Interviewer: The target is a carrier domain-containing protein from Alphaproteobacteria.

Target sequence: MASDKGEAEITAWCVAHLAKGLRRPAEKIDPQAKFTRLGVDSAMAVYLVAELEEWLGRELAPELAFEYPTIATLARHLAGEPD

Starting minibinder: VNWRKGDLSPFREHREEILAAKNIEEFLKALKEFQDQIYDTIYERFREEFEEDGDGEPDEDELREAVDRYLFREMAEFLREYKRRRR

Co-folded model of the target and the binder:
Amino acid sequence: MASDKGEAEITAWCVAHLAKGLRRPAEKIDPQAKFTRLGVDSAMAVYLVAELEEWLGRELAPELAFEYPTIATLARHLAGEPD
Amino acid sequence: VNWRKGDLSPFREHREEILAAKNIEEFLKALKEFQDQIYDTIYERFREEFEEDGDGEPDEDELREAVDRYLFREMAEFLREYKRRRR
Repeated sequence: MASDKGEAEITAWCVAHLAKGLRRPAEKIDPQAKFTRLGVDSAMAVYLVAELEEWLGRELAPELAFEYPTIATLARHLAGEPD
Repeated sequence: VNWRKGDLSPFREHREEILAAKNIEEFLKALKEFQDQIYDTIYERFREEFEEDGDGEPDEDELREAVDRYLFREMAEFLREYKRRRR
């Protein structure tokens, strides 16, 4: 079952999370840019997925950040797909 | 360093150092540094396996994505253990 969070809410959450981790204003976090172009390294990406897992209350495969390598595609996947 | 795909045994001594990080920020920094340290070794092993399995040299972007996927799995295991130890 999908969580109560929709695509827009997941997008906003990820933007806020990465803005904090990168010490960057949220408006500088382009949801359409690949994580690597944002300066998100693999450790930060793993942490992002782990924190999403806790927030959504779902078990998430850590590889999701590579399957969906932008905030936009990841958020769309999580909002539209169970597990 | 001799290892098989999915085996970080040559680097296991670093595991305890990473897991001993004082907080999440230091943990993520140590984890990133570890990944940087081993990346070329793992990349070359993946390249060798691709060449053994396939007809010719793999696309560099596909190879990098395969290596990054493997490292994501390993780093996620480190993070889960780190969180478990921190109560």

Designer: Every structure and every effect on binding discussed here is predicted by computation, not measured.

Interviewer: What happens with L79D and K83R together, in the binder's third helix?

Designer: The pair is predicted to impair binding severely. In the starting design, L79 rests against the target's V46 and Y47, and K83 forms salt bridges with its E51 and E54. The mutant has no reliable bound structure. Aspartate would put a charge against a hydrophobic surface, a plausible cause, but the two mutations can't be separated. The starting design remains the reference.

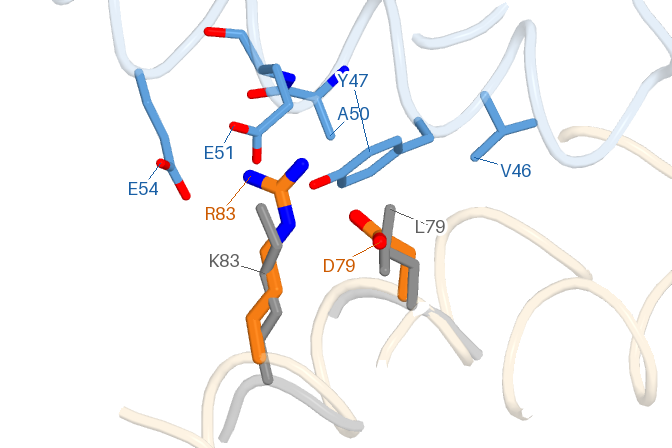
L79D and K83R, overlaid on the earlier pose near target V46, Y47, E51 and E54, with old side chains gray, new ones orange and target residues blue. Each close-up shows one of several predicted models, with close polar atoms joined by dashes; some don't hold up in repeat predictions, and the text doesn't count them.

Interviewer: And Q35E, in the second helix?

Designer: It is expected to enhance affinity. The glutamine only grazes the target's S42, whereas glutamate makes a hydrogen bond to it. A carboxylate is a strong acceptor, which may explain the gain, even though binder R73 stops packing against target E63. This mutant becomes the reference.

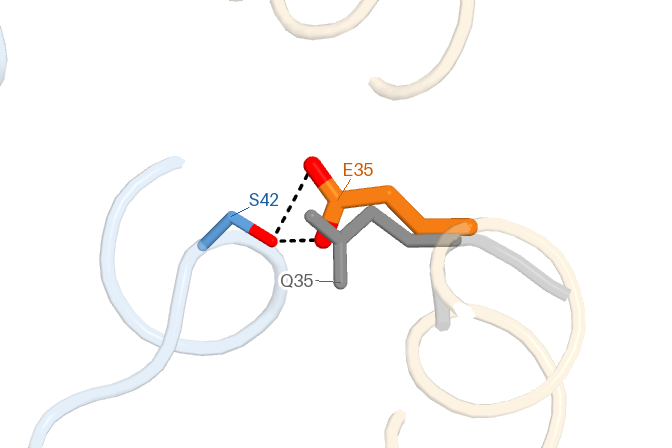
Q35E beside target S42.

Interviewer: What does K83V do by itself?

Designer: It is predicted to destabilize the complex greatly, and no dependable pose emerges. Valine is short and uncharged, so it cannot replace the lysine's salt bridges to target E51 and E54. I infer that this acidic patch needs a positive partner, although arginine did not rescue the mutant carrying L79D.

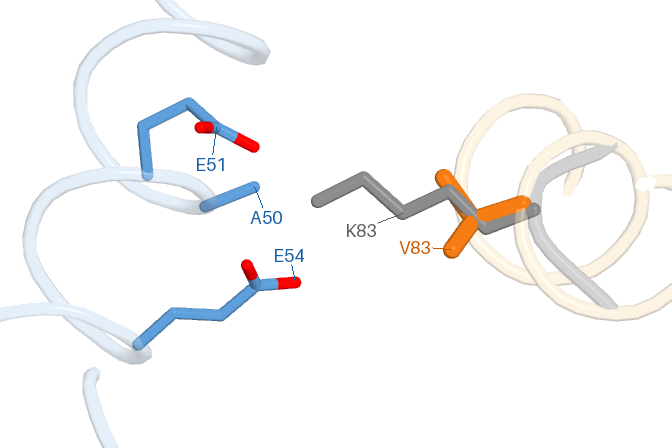
K83V, overlaid on the earlier pose near target A50, E51 and E54.

Interviewer: How does L31Y, in the second helix, compare?

Designer: It underperforms badly in silico. Leucine sits against the target's A43, and tyrosine hardly reaches it. Binder M75 also shifts from target S42 to V46, while binder F72 picks up target A65. A large ring with a polar tip probably cannot settle where the leucine fits.

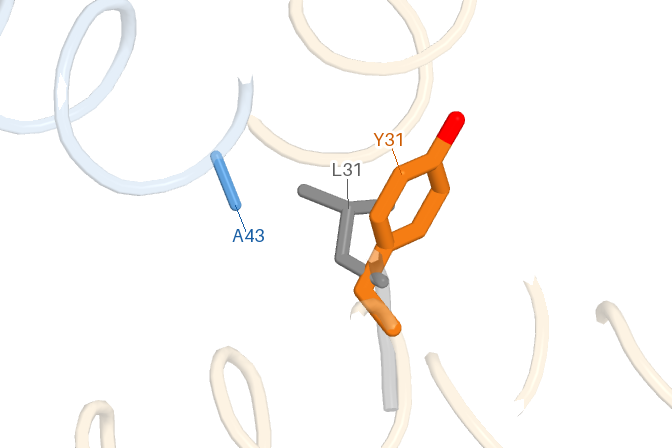
L31Y next to target A43.

Interviewer: What about its neighbor, with K32N?

Designer: Predicted binding is essentially unchanged. Asparagine lies against target D41 just as lysine does, and binder M75 adds a contact with target V46. The lysine has no salt bridge in the reference, so its charge may contribute little. The reference keeps K32.

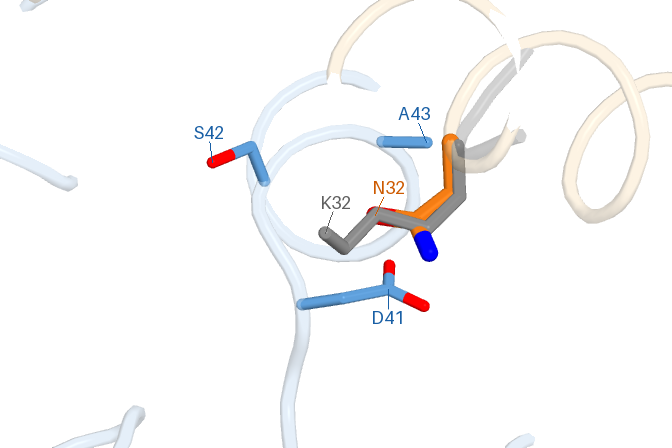
K32N near target D41, S42 and A43.

Interviewer: And L28F, a turn back along that helix?

Designer: A large drop in affinity is expected. Leucine touches target A43 and Y47, while phenylalanine trades A43 for V46. Binder L79 loses target Y47, and binder K83 loses its bridge to E51. Binder K32 does gain a bridge to target D41, but binder E35 comes close to that same negative charge. The ring seems to disturb the fit of both helices.

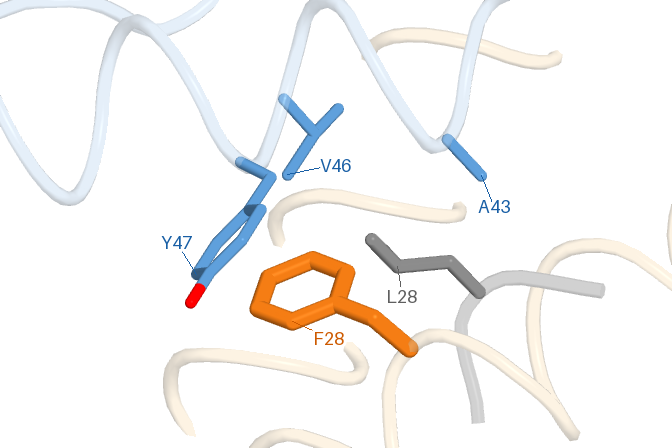
L28F among target A43, V46 and Y47.

Interviewer: Suppose L31K is combined with E35Y.

Designer: That is predicted to impair binding heavily, leaving no trustworthy pose. Lysine brings a charge to the nonpolar contact with target A43, and tyrosine removes the carboxylate that bonds to target S42. Either could be responsible.

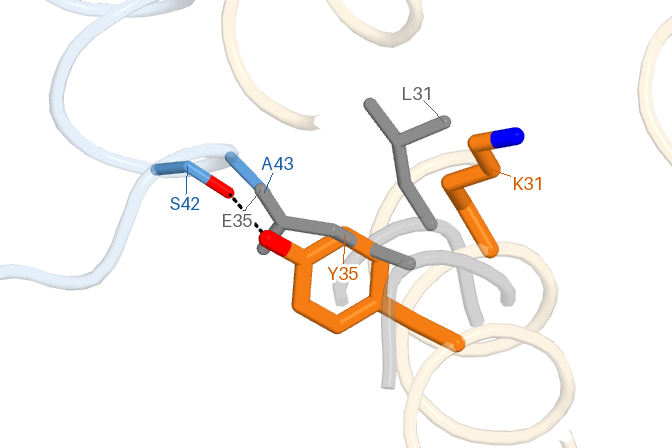
L31K and E35Y near target S42 and A43.

Interviewer: What comes of E65I with A76E, in the third helix?

Designer: They are predicted to destabilize the complex severely. In the reference, binder E65 leans on target F66 and binder A76 on target P62, but the mutant can't be placed with confidence. I suspect a long, charged glutamate fits poorly against the proline ring, though E65I may share the blame.

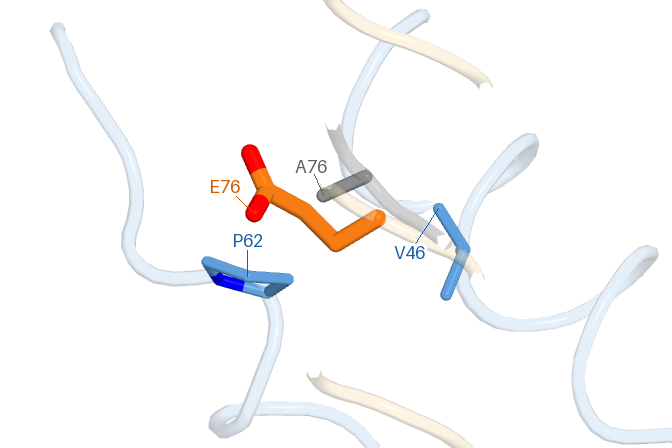
A76E near target V46 and P62.

Interviewer: And E65A with F72M?

Designer: This mutant outperforms the reference in silico. Alanine at binder position 65 keeps the contact with target F66 without bringing a charge to the ring. F72 touches target S42, A45, V46 and F66, whereas methionine retains only V46, which binder M75 now touches too. The contacts don't explain the gain, and neither mutation is tested alone. Both go into the reference.

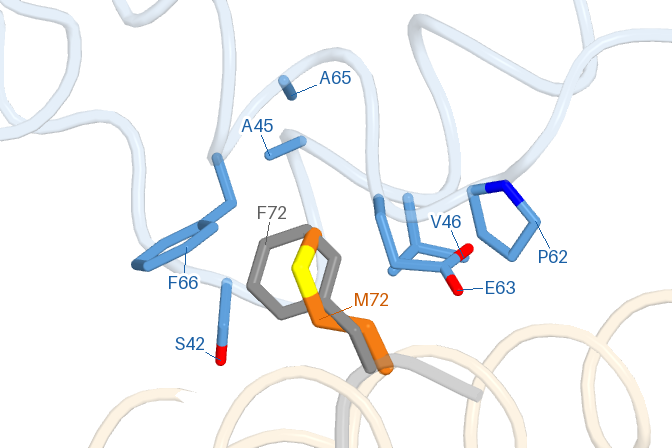
F72M with target S42, A45, V46, P62 and F66 around it.

Interviewer: How do E25D and K32R fare in the second helix?

Designer: Together they are expected to reduce affinity. Binder E25 forms a salt bridge with target R23, and the shorter aspartate makes no lasting contact. Arginine at 32 keeps touching target D41 and adds a salt bridge to it. Losing the link to R23 could matter, but this pair cannot establish that.

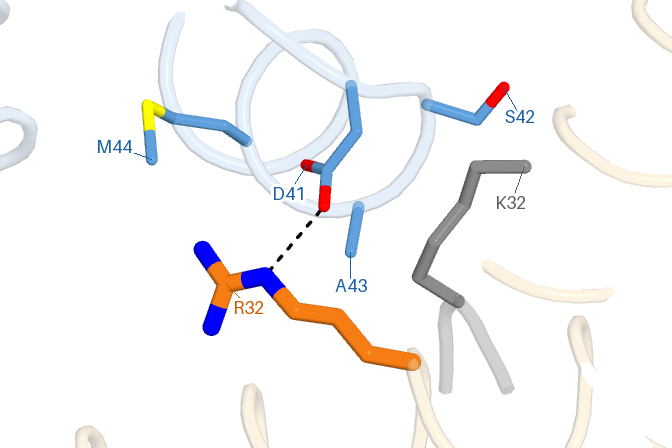
K32R near target D41, S42, A43 and M44.

Interviewer: What about L28D with M75F, one in each of those helices?

Designer: The mutant underperforms by a wide margin in silico, with no credible bound pose. Binder L28 normally covers target A43 and Y47, and binder M75 covers S42, A43 and V46. Burying an aspartate is costly, and a rigid ring may not fit where methionine bends, so both are suspects.

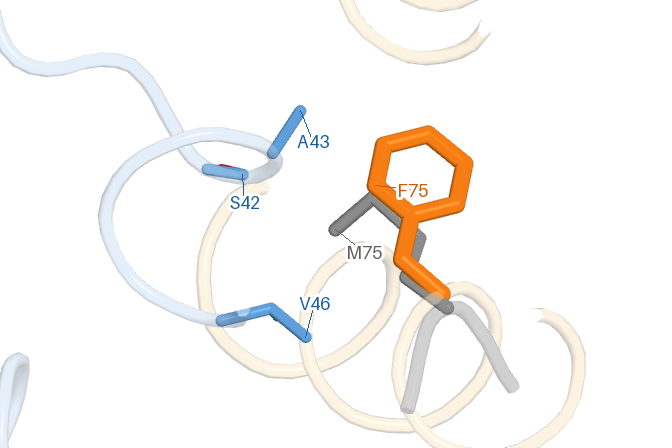
M75F near target S42, A43 and V46.

Interviewer: What does K32R do alone?

Designer: It is predicted to impair binding. Arginine again adds a salt bridge to the lysine's contact with target D41, but binder E35 loses its hydrogen bond to target S42. So K32R can account for a decline without E25D, and a new salt bridge need not be a net gain.

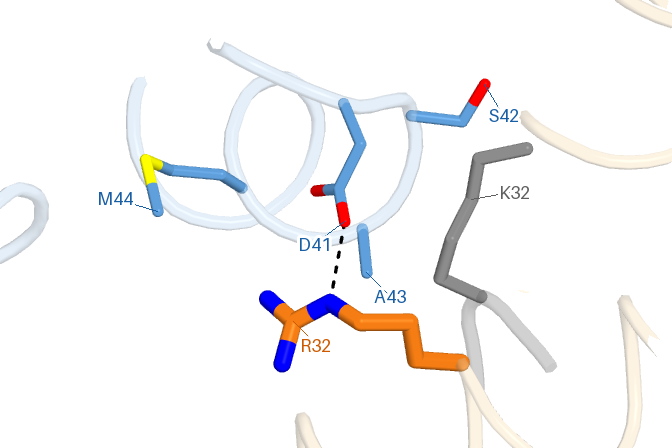
K32R beside target D41 and S42.

Interviewer: And D68I, in the third helix?

Designer: Isoleucine there is predicted to stabilize the complex. The aspartate only brushes target F66, whereas isoleucine packs against the ring. Binder M72 also gains contact with target E63, and binder R73 with P62. A hydrophobic side chain presumably suits that aromatic surface better than a carboxylate does. D68I joins the reference.

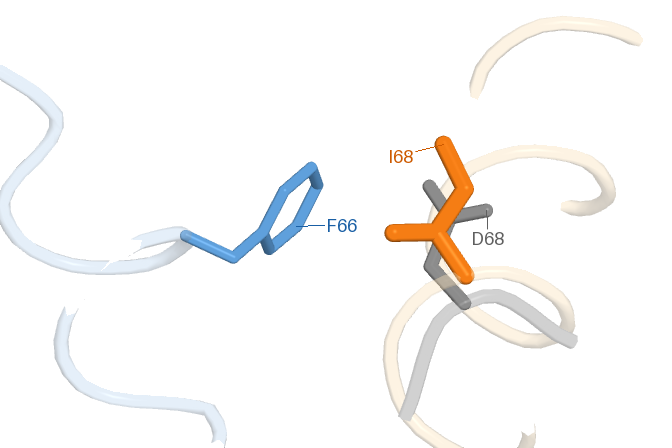
D68I beside target F66.

Interviewer: What follows from A66E and E74I in the same binder helix?

Designer: The mutant performs about as well as the reference in silico. Neither position has a steady contact with the target before or after, which probably explains the tolerance. Neither mutation is kept.

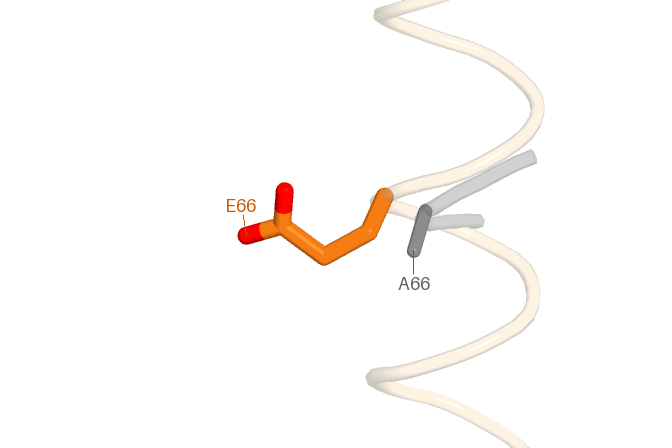
A66E, with no target residue close enough to draw.

Interviewer: How does K32R behave with I68 in place?

Designer: Once more, it is expected to reduce affinity. The bridge to target D41 forms, but now binder R69 loses its bridge to target E67, and binder R73 no longer packs against E63. The losses differ between backgrounds, so the mechanism is uncertain. Since asparagine is tolerated, arginine's bulk may be the difficulty.

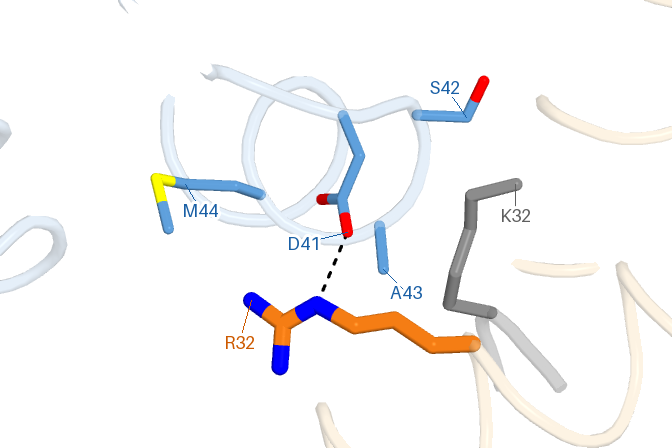
K32R with target D41, S42, A43 and M44 nearby.

Interviewer: And I24M, in the second helix?

Designer: No real change in affinity is expected. Methionine rests on target Y47 as isoleucine does, suggesting that either hydrophobic shape serves. I24 stays.

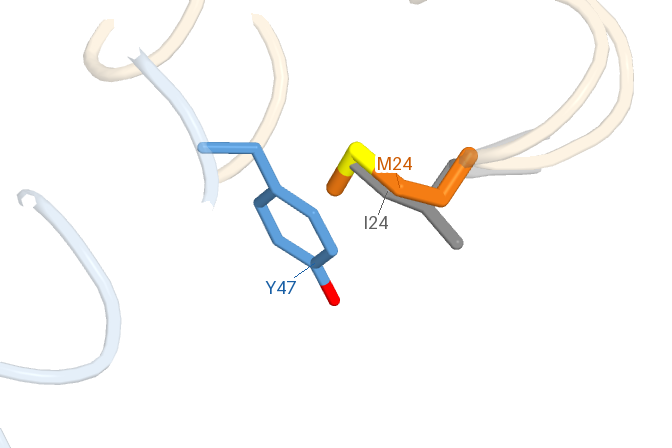
I24M against target Y47.

Interviewer: What about N2D, in the loop at the binder's N-terminus?

Designer: It is predicted to leave the complex about as stable as before. Neither residue makes a lasting target contact, so the added charge apparently matters little. The reference stands.

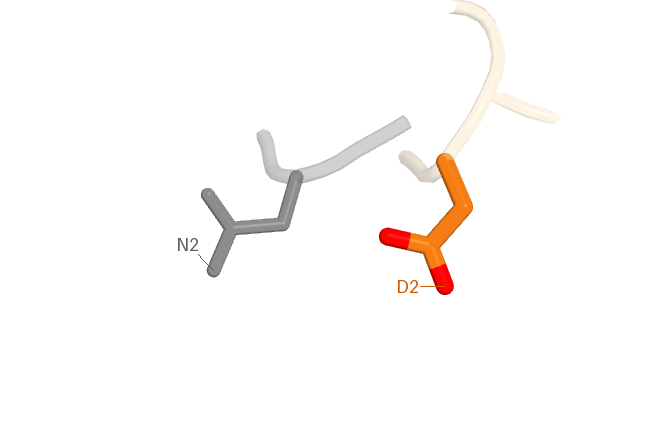
N2D, with the old binder overlaid on the new pose and no target residue close enough to draw.

Interviewer: How does L28M turn out?

Designer: It underperforms in silico, though less than L28F did. Methionine keeps leucine's contacts with target A43 and Y47 and adds M44, while binder R73 loses target P62. With the phenylalanine result, this suggests that leucine's compact, branched shape matters beyond its hydrophobicity. L28 stays.

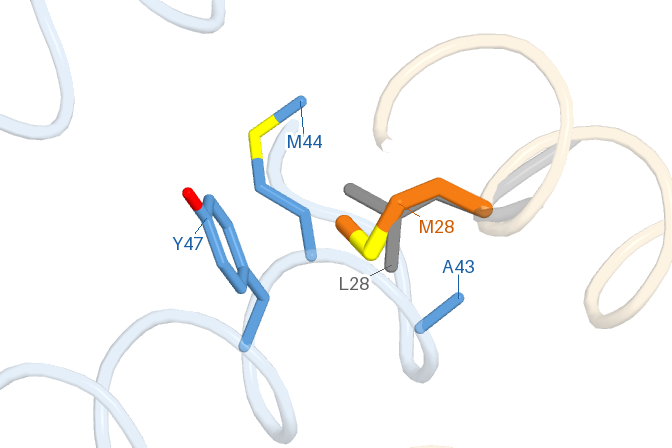
L28M among target A43, M44 and Y47.

Interviewer: And F34M, also in the second helix?

Designer: Its predicted effect on binding is negligible. Neither side chain steadily touches the target, and one hydrophobic residue replaces another. It is not carried forward.

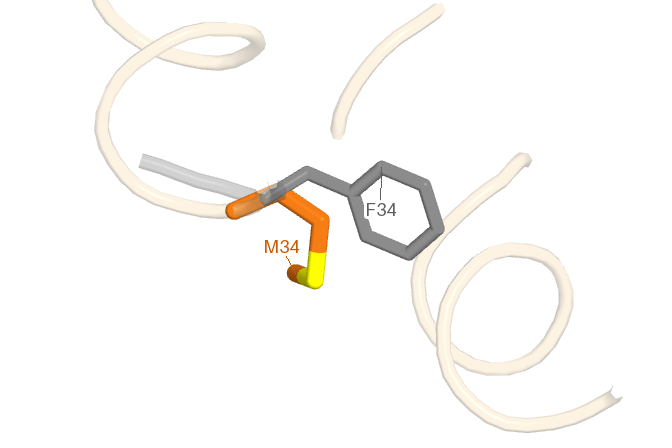
F34M, with no target residue close enough to draw.

Interviewer: Which design comes out best overall?

Designer: The one carrying Q35E, E65A, D68I and F72M. It far outperforms the starting design in silico, and its interface is predicted with confidence.

Its sequence is: VNWRKGDLSPFREHREEILAAKNIEEFLKALKEFEDQIYDTIYERFREEFEEDGDGEPDEDELRAAVIRYLMREMAEFLREYKRRRR

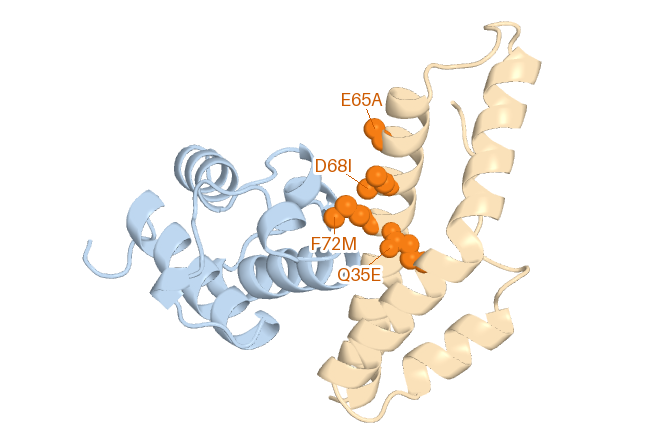
The final complex, with the target pale blue, the binder pale orange and the side chains that differ from the start as orange spheres.

Interviewer: What does this target want from a binder?

Designer: The predictions favor a closely fitted hydrophobic core over target A43, V46 and Y47, supplied by binder L28, L31, M75 and L79, with isoleucine or methionine at 24. Beside it, they favor nonpolar side chains facing target F66, most clearly binder I68. Binder A65 and M72 are supported only as a pair, and the small A76 sits against target P62.

Around that core, they favor glutamate at binder 35 to hydrogen bond with target S42, and lysine at 83 to meet target E51 and E54. The best design also pairs binder E25 with target R23, binder R69 with target E67 and binder R73 with target E63, though none of those is tested alone.

The predictions argue against aromatic rings at binder 28 and 31, methionine at 28, arginine at 32 and valine at 83. Charges at 28, 31, 76 and 79 also look risky, although that evidence comes from double mutants. An extra contact is worth little if it unsettles the ones already there.